# Nanobody Contacts with a DUF465 Domain-Containing Protein

The target was a DUF465 domain-containing protein from Chloroflexota, possibly a single domain of a longer chain. The site examined was a mostly helical surface bordered by loops.

Target sequence: MPVPAIASDRLVDLHNDLIHYDTVIANQMREYLRGNPINRHKLVIDTELEEALRSFKAETPAEVECRRELLRYKRRIDDVVRELLRVNDDRIVTK

The binder was a 123-residue nanobody, numbered sequentially rather than by an antibody scheme.

Starting sequence: QVQLVESGGGLVQAGGSLRLSCAASGATSKLFATTWFRQAPGKEREFVAAVYHFADITTYLPSVKGRFTISRDNAKNTVYLQMSSLKPEDTAVYYCGGNKLIGSLRAEDYDYWGQGTQVTVSS

Co-folded model of the target and the binder:
Amino acid sequence: MPVPAIASDRLVDLHNDLIHYDTVIANQMREYLRGNPINRHKLVIDTELEEALRSFKAETPAEVECRRELLRYKRRIDDVVRELLRVNDDRIVTK
Amino acid sequence: QVQLVESGGGLVQAGGSLRLSCAASGATSKLFATTWFRQAPGKEREFVAAVYHFADITTYLPSVKGRFTISRDNAKNTVYLQMSSLKPEDTAVYYCGGNKLIGSLRAEDYDYWGQGTQVTVSS
């Protein structure tokens, strides 16, 4: 999901924060798939990032669309966090 | 490195079905998700569906949800796209990509690509 060329510096920063969050969770997913212990304190829904996205004052139609797409992006990461927590709990129980 | 190879494309009548395959080989431990994109002539590449390898979490383009199903066979390192109720507007070259990010739908966030397989849906 691209950030518009005329996007504010704030919106670009929020996108970069999303990429960082994504990277952290992707690394945990890779460790899980390798059969390694995962770091549960990194499996936290980033509520501050969601608040920052929702409170961003979008002033153009392009910014409104971009904010909407960034929130969808965040939701996809959050879904993986929830599932990693669930399957890690199942792995512990069945051991 | 990771190699991705698509197969299963072809010519089919509207309303028909096809199953595409994306076979992965090489350093497949680097793949945690597999994504199908498609590109029709004169159009930009479009996200179609993704599956995350650890728990079969899936995401779909809204216009294909309910008609297409993405799935993974762990033993074969192969991801499938089952396409049903095909329409002429589904005509495109279908590509599978392996990404390093979870939530991005941008093609530039993908490290690995297959060669593509043509799907043509006639009326």

All structures and binding changes were computed, and none was confirmed by measurement. Each mutant was built on and compared with the best design so far, called the reference. The first reference, the starting nanobody, had no reliably modelled position on the target.

## Side chains across the three CDRs

The first mutant changed K to W at position 100 and S to G at position 104, and was disfavored by the calculation. Neither it nor the reference docked convincingly, so contacts offered no explanation.

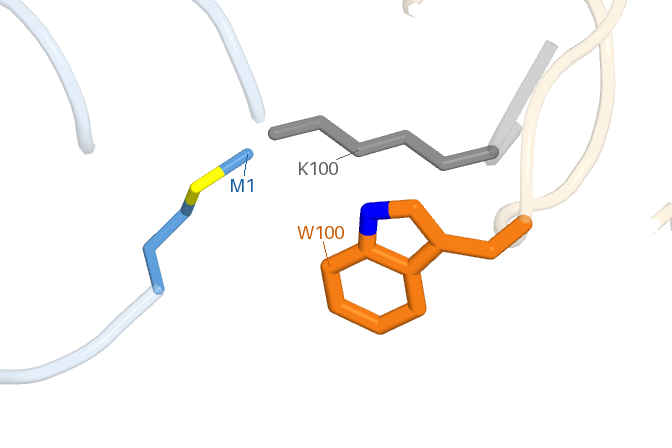
K to W at position 100 near target M1, designs superposed, with the old side chain gray, the new one orange and target residues blue. The close-ups each come from a single predicted structure, whose polar contacts are dashed; the text goes by what most predictions agree on, which may be fewer bonds.

Changing F to M at position 54 and K to D at position 100 was predicted to impair binding. CDR3 lost a positive charge and gained a negative one, but again no dependable complex emerged to interpret.

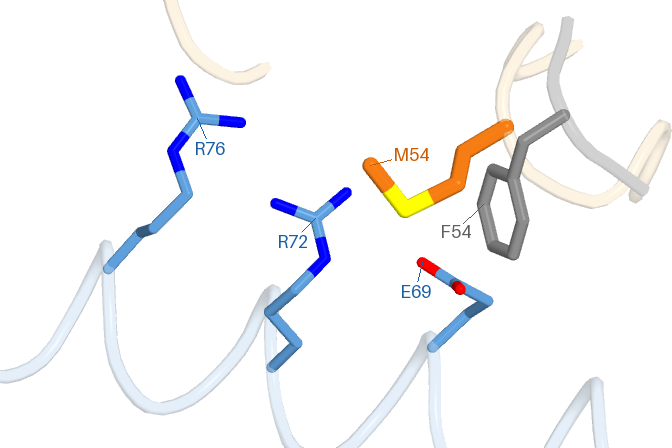
F to M at position 54, designs superposed, with target E69, R72 and R76.

With F to W at position 32 and F to I at position 54, the nanobody was predicted to bind much more tightly, and became the reference. A defined interface appeared: binder W32 lay against target M29, R30 and L33, and binder I54 against target M29, E83 and L84. Both probably covered nonpolar surface around M29, although their contributions could not be separated.

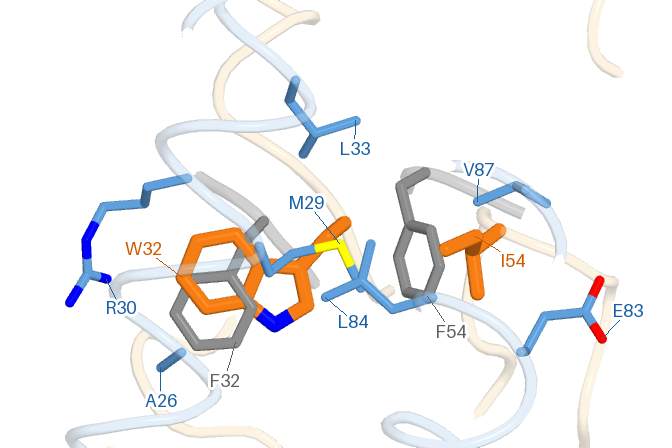
The changes at positions 32 and 54, with target M29, R30, L33, E83 and L84.

## CDR3 beside target D22 and R76

Changing L to P at position 105 was strongly disfavored by the calculation. The leucine had rested against target R76, and the mutant had no reliable placement. Proline shortens the side chain and restricts the backbone, either of which could have disturbed the loop.

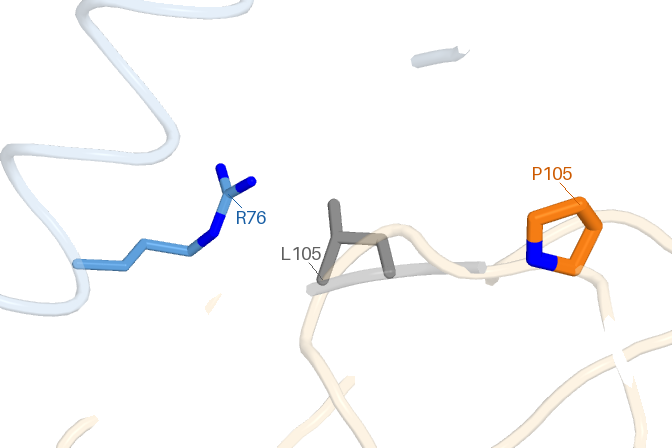
L to P at position 105, designs superposed, with target R76.

A mutant with L to Y at position 101 and G to I at position 103 was predicted to bind far more weakly. Binder L101 had contacted target D22 and T23, while the G103 backbone had hydrogen-bonded to target D22 and R76. No credible complex remained, perhaps because this closely fitted segment could not accommodate more bulk.

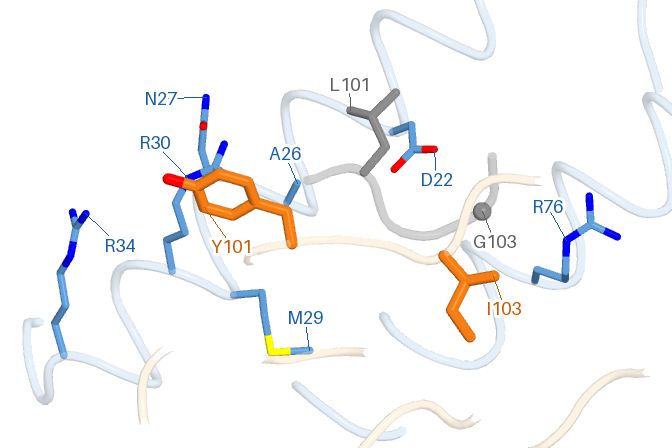
The changes at positions 101 and 103, designs superposed, with target D22, A26, R30 and R76.

## CDR2 and the flanking loops

Combining I to F at position 54 with D to Y at position 56 was predicted to impair binding severely. Binder I54 had met target M29, E83 and L84, whereas D56 had no persistent partner. Docking became uncertain, and either aromatic ring could have been responsible.

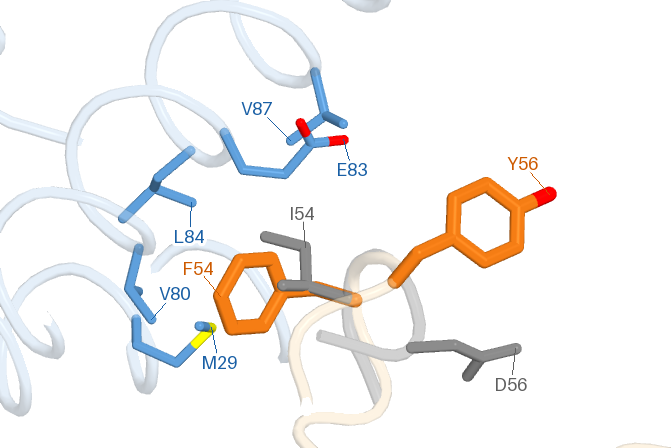
The changes at positions 54 and 56, designs superposed, with target M29, V80, E83 and L84.

The pairing of D to Y at position 56 with S to G at position 104 was also heavily disfavored by the calculation. The S104 backbone had hydrogen-bonded to target D22, but the mutant could not be placed reliably. Sharing Y56 with the preceding mutant cast suspicion on that residue.

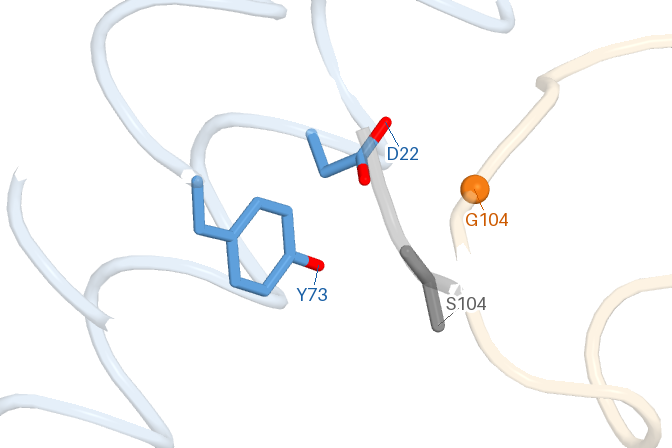
S to G at position 104, designs superposed, with target D22 and Y73.

Together, I to F at position 54 and S to G at position 104 were predicted to improve binding, and both were carried forward. Binder F54 kept contact with target M29 and L84 and exchanged E83 for Y32, plausibly a better neighbor for an aromatic ring. G104 gave up the hydrogen bond and only grazed target D22 and Y73. Binder L105 moved from target R76 to Y73, while framework F47 met R76. Glycine's flexibility may have permitted this repacking, but neither change was tested alone.

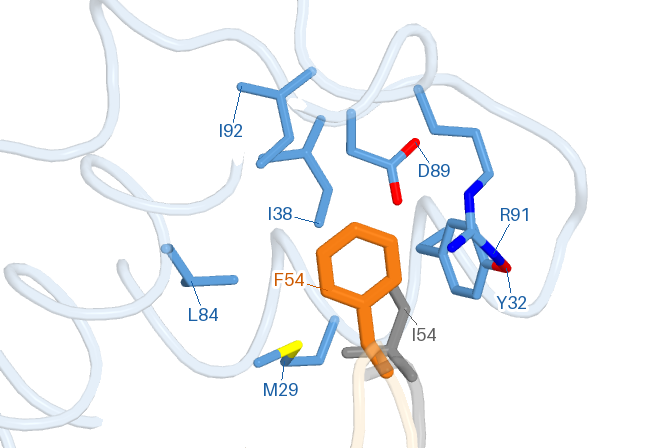
I to F at position 54, designs superposed, with target M29, Y32, L84 and D89.

Changing S to F at position 29 and D to Y at position 56 gave a mutant predicted to bind much more weakly. Binder S29 had only brushed target L33, and D56 had no lasting contact, so the old contacts did not explain why docking became unreliable.

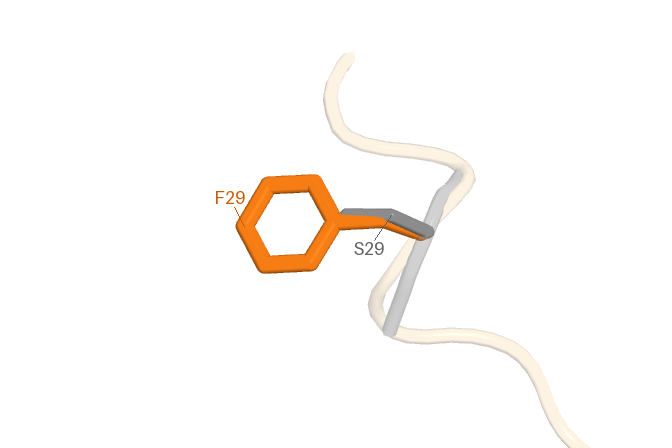
S to F at position 29, designs superposed, with no target residue close enough to draw.

For D to Y at position 56 with K to W at position 100, the prediction was a large impairment of binding. The K100 backbone had hydrogen-bonded to target R30. Tryptophan retains those backbone atoms, but no trustworthy complex was obtained, and its effect was confounded with that of Y56.

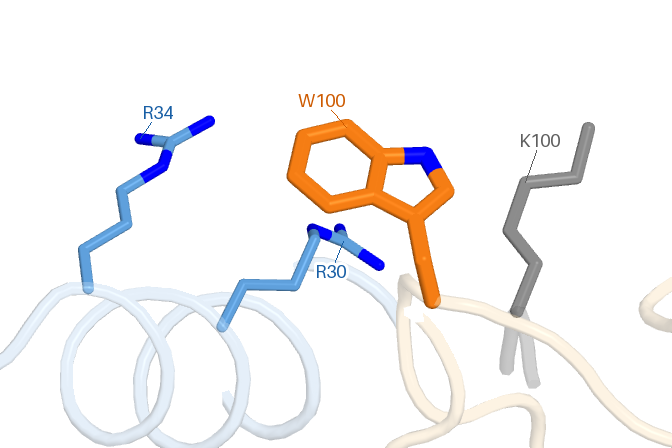
K to W at position 100, designs superposed, with target R30 and R34.

The mutant carrying Y to S at position 52 and D to Y at position 56 was strongly disfavored by the calculation. Binder Y52 had covered target V80, a nonpolar contact that serine was probably too short to supply. The interface became undefined, as in every earlier Y56 mutant.

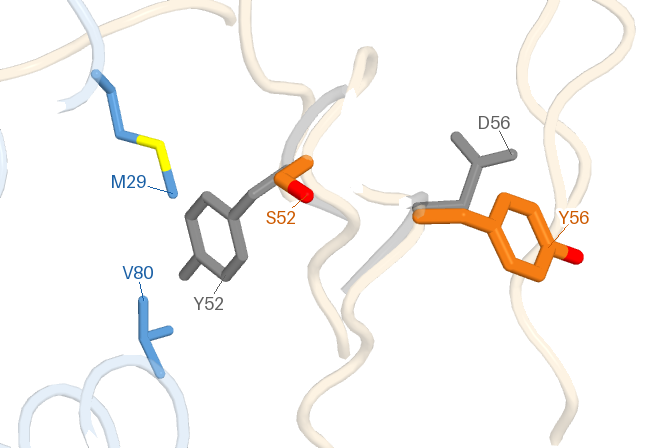
The changes at positions 52 and 56, designs superposed, with target M29 and V80.

Changing K to S at position 30 and N to G at position 99 was predicted to weaken binding greatly. Binder position 30 lost a marginal contact with target L33, and position 99 had no stable partner in either form. Binder R106 left target H15, while F54 gained target L33 and I102 added packing against target D22. These modest shifts did not account for so large an effect.

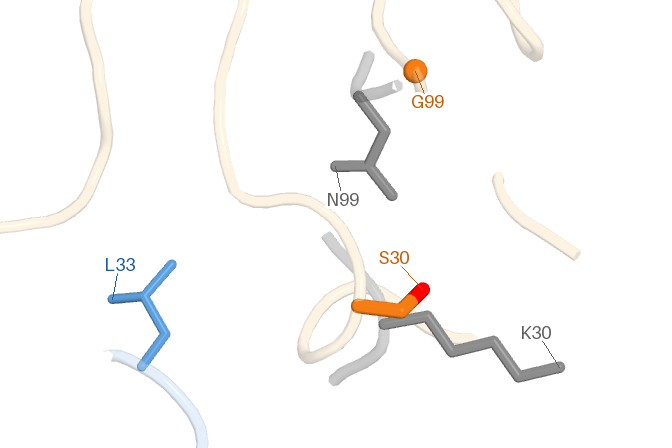
The changes at positions 30 and 99, with target L33.

On its own, D to Y at position 56 was predicted to impair binding severely. Although D56 made no sustained contact, replacing it was enough to leave the docking uncertain. Aspartate may have supported the CDR2 turn, or tyrosine may have distorted it. The earlier Y56 mutants therefore said little about their accompanying changes.

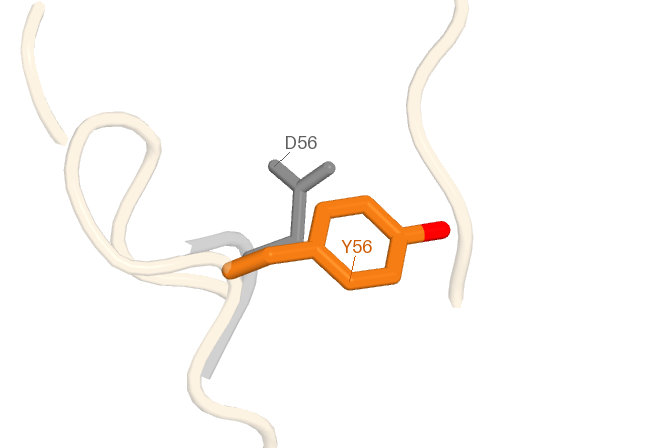
D to Y at position 56, designs superposed, with no target residue within drawing range.

## Binder contacts around target A26 and M29

With I to N at position 102 and R to I at position 106, the nanobody was predicted to bind far more weakly. Binder I102 had nestled among target I25, A26, I77 and V80, its backbone hydrogen-bonded to D22, and R106 had lain against target H15. The mutant lacked a reliable placement. Polar asparagine probably suited the hydrophobic cluster poorly, though losing the long arginine may also have mattered.

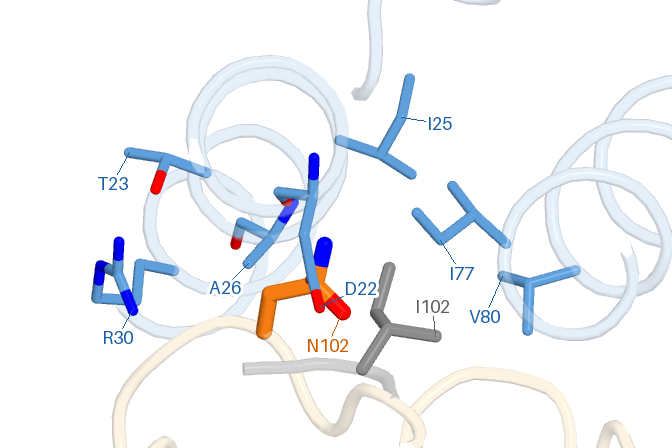
I to N at position 102, designs superposed, with target D22, I25, A26, I77 and V80.

Changing F to R at position 54 and I to K at position 102 was heavily disfavored by the calculation, and no convincing complex formed. Binder F54 had contacted target M29, Y32 and L84, and I102 the hydrophobic cluster. Burying charges at these largely nonpolar sites would be expected to be costly.

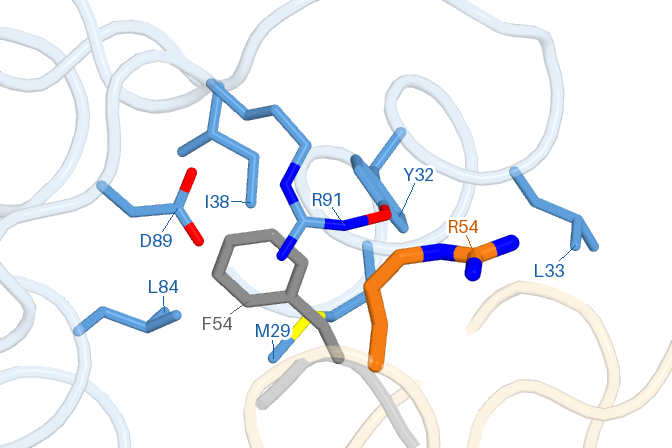
F to R at position 54, designs superposed, with target M29, Y32, L33 and L84.

The change of A to P at position 55 was predicted to improve binding and entered the reference. Alanine had made no consistent contact, whereas proline met target M29, V80, E83 and L84. Its ring probably filled nonpolar space while stiffening the turn. Binder F54 left target M29 and gained D89, and binder I57 reached target D79. The predicted gain came despite the loss of both W32 packing and the K100 hydrogen bond at target R30.

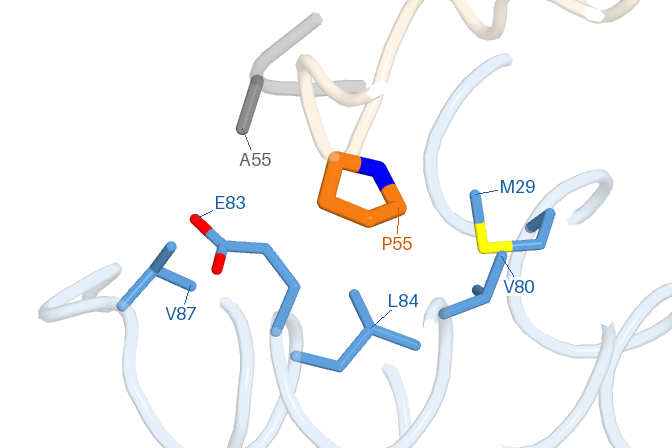
A to P at position 55, with target M29, V80, E83, L84 and V87.

## CDR1 and the interface edge

Changing T to V at position 28 was predicted to impair binding greatly. Neither residue held a contact with the target, yet binder F54 lost target V87, and P55 lost target V80 and E83. Removing the threonine hydroxyl may have altered CDR1 and, indirectly, CDR2, but the contacts did not establish a mechanism.

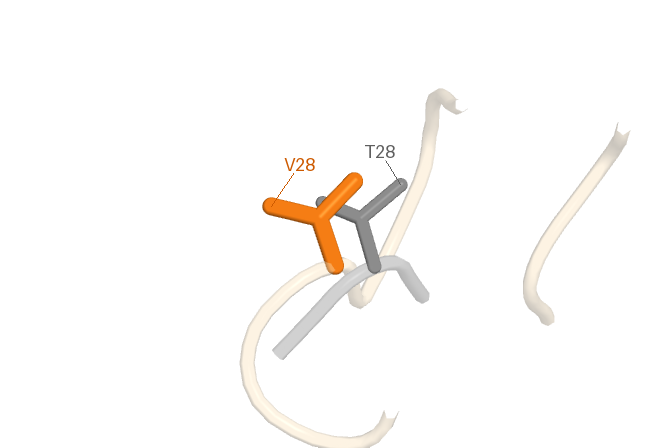
T to V at position 28, with no target residue near enough to show.

A mutant with W to E at position 32 and T to E at position 59 was predicted to bind much more weakly. Binder W32 had covered target A26, M29 and L33; E32 kept only M29 and formed a salt bridge with target R30. E59 scarcely reached target R76, against which T59 had packed. The nanobody shifted: Y52 traded target V80 for R76, I102 added packing on target D22 and R76, F47 left R76, and F54 left D89. The salt bridge apparently could not offset the lost packing, although the two changes were not separated.

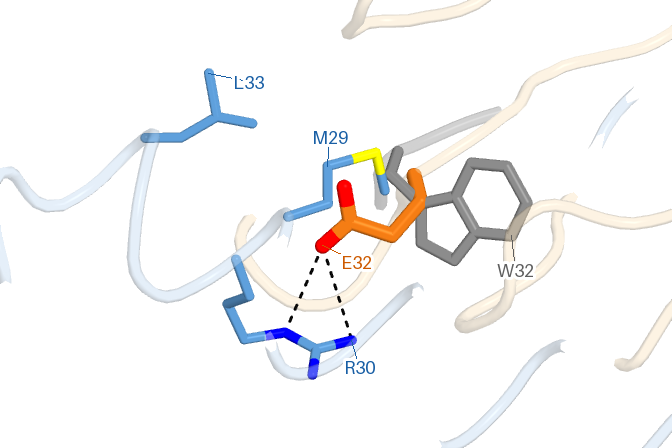
W to E at position 32, designs superposed, with target M29, R30 and L33.

## The interface as a whole

The best design was the mutant that introduced P55. It differed from the start at W32, P55 and G104, position 54 having returned to F. Its interface was modelled with confidence, and it was predicted to bind far more tightly than the starting nanobody.

Final sequence: QVQLVESGGGLVQAGGSLRLSCAASGATSKLWATTWFRQAPGKEREFVAAVYHFPDITTYLPSVKGRFTISRDNAKNTVYLQMSSLKPEDTAVYYCGGNKLIGGLRAEDYDYWGQGTQVTVSS

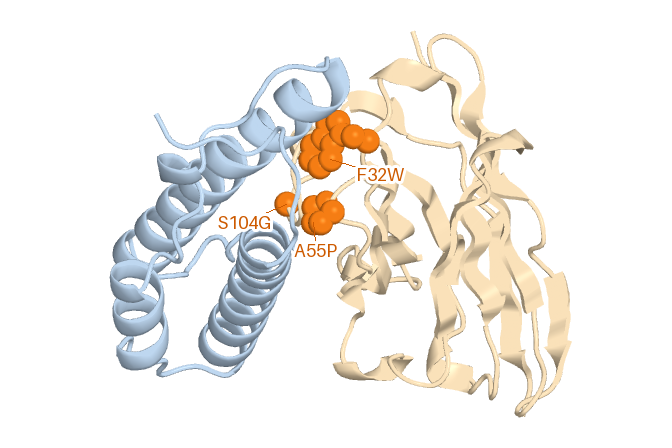
The final complex, with the target pale blue, the binder pale orange and side chains differing from the start as orange spheres.

The predictions favored nonpolar coverage of the target's helices: a large aromatic at binder position 32 over target A26, M29 and L33, phenylalanine at 54 beside target Y32, L84 and V87, and proline at 55 against target M29, V80 and L84. Binder Y52 and I57 completed the coverage of target V80.

In CDR3, the favored arrangement placed a hydrophobic side chain at 102 among target I25, A26, I77 and V80. Glycines sat at 103 and 104, and the backbone at 102 and 103 hydrogen-bonded to target D22, with 103 also reaching R76. Binder L101, L105 and R106 contacted target T23, Y73 and H15, respectively, while F47 and T59 flanked target R76.

The calculations argued against Y56, P105 and V28, each tested alone. Evidence from paired changes also discouraged charge at binder positions 32, 54 and 59, polar residues at 102, and added bulk at 101 and 103. Overall, they favored hydrophobic packing and backbone hydrogen bonds, with caution even at loop positions that made no steady contact with the target.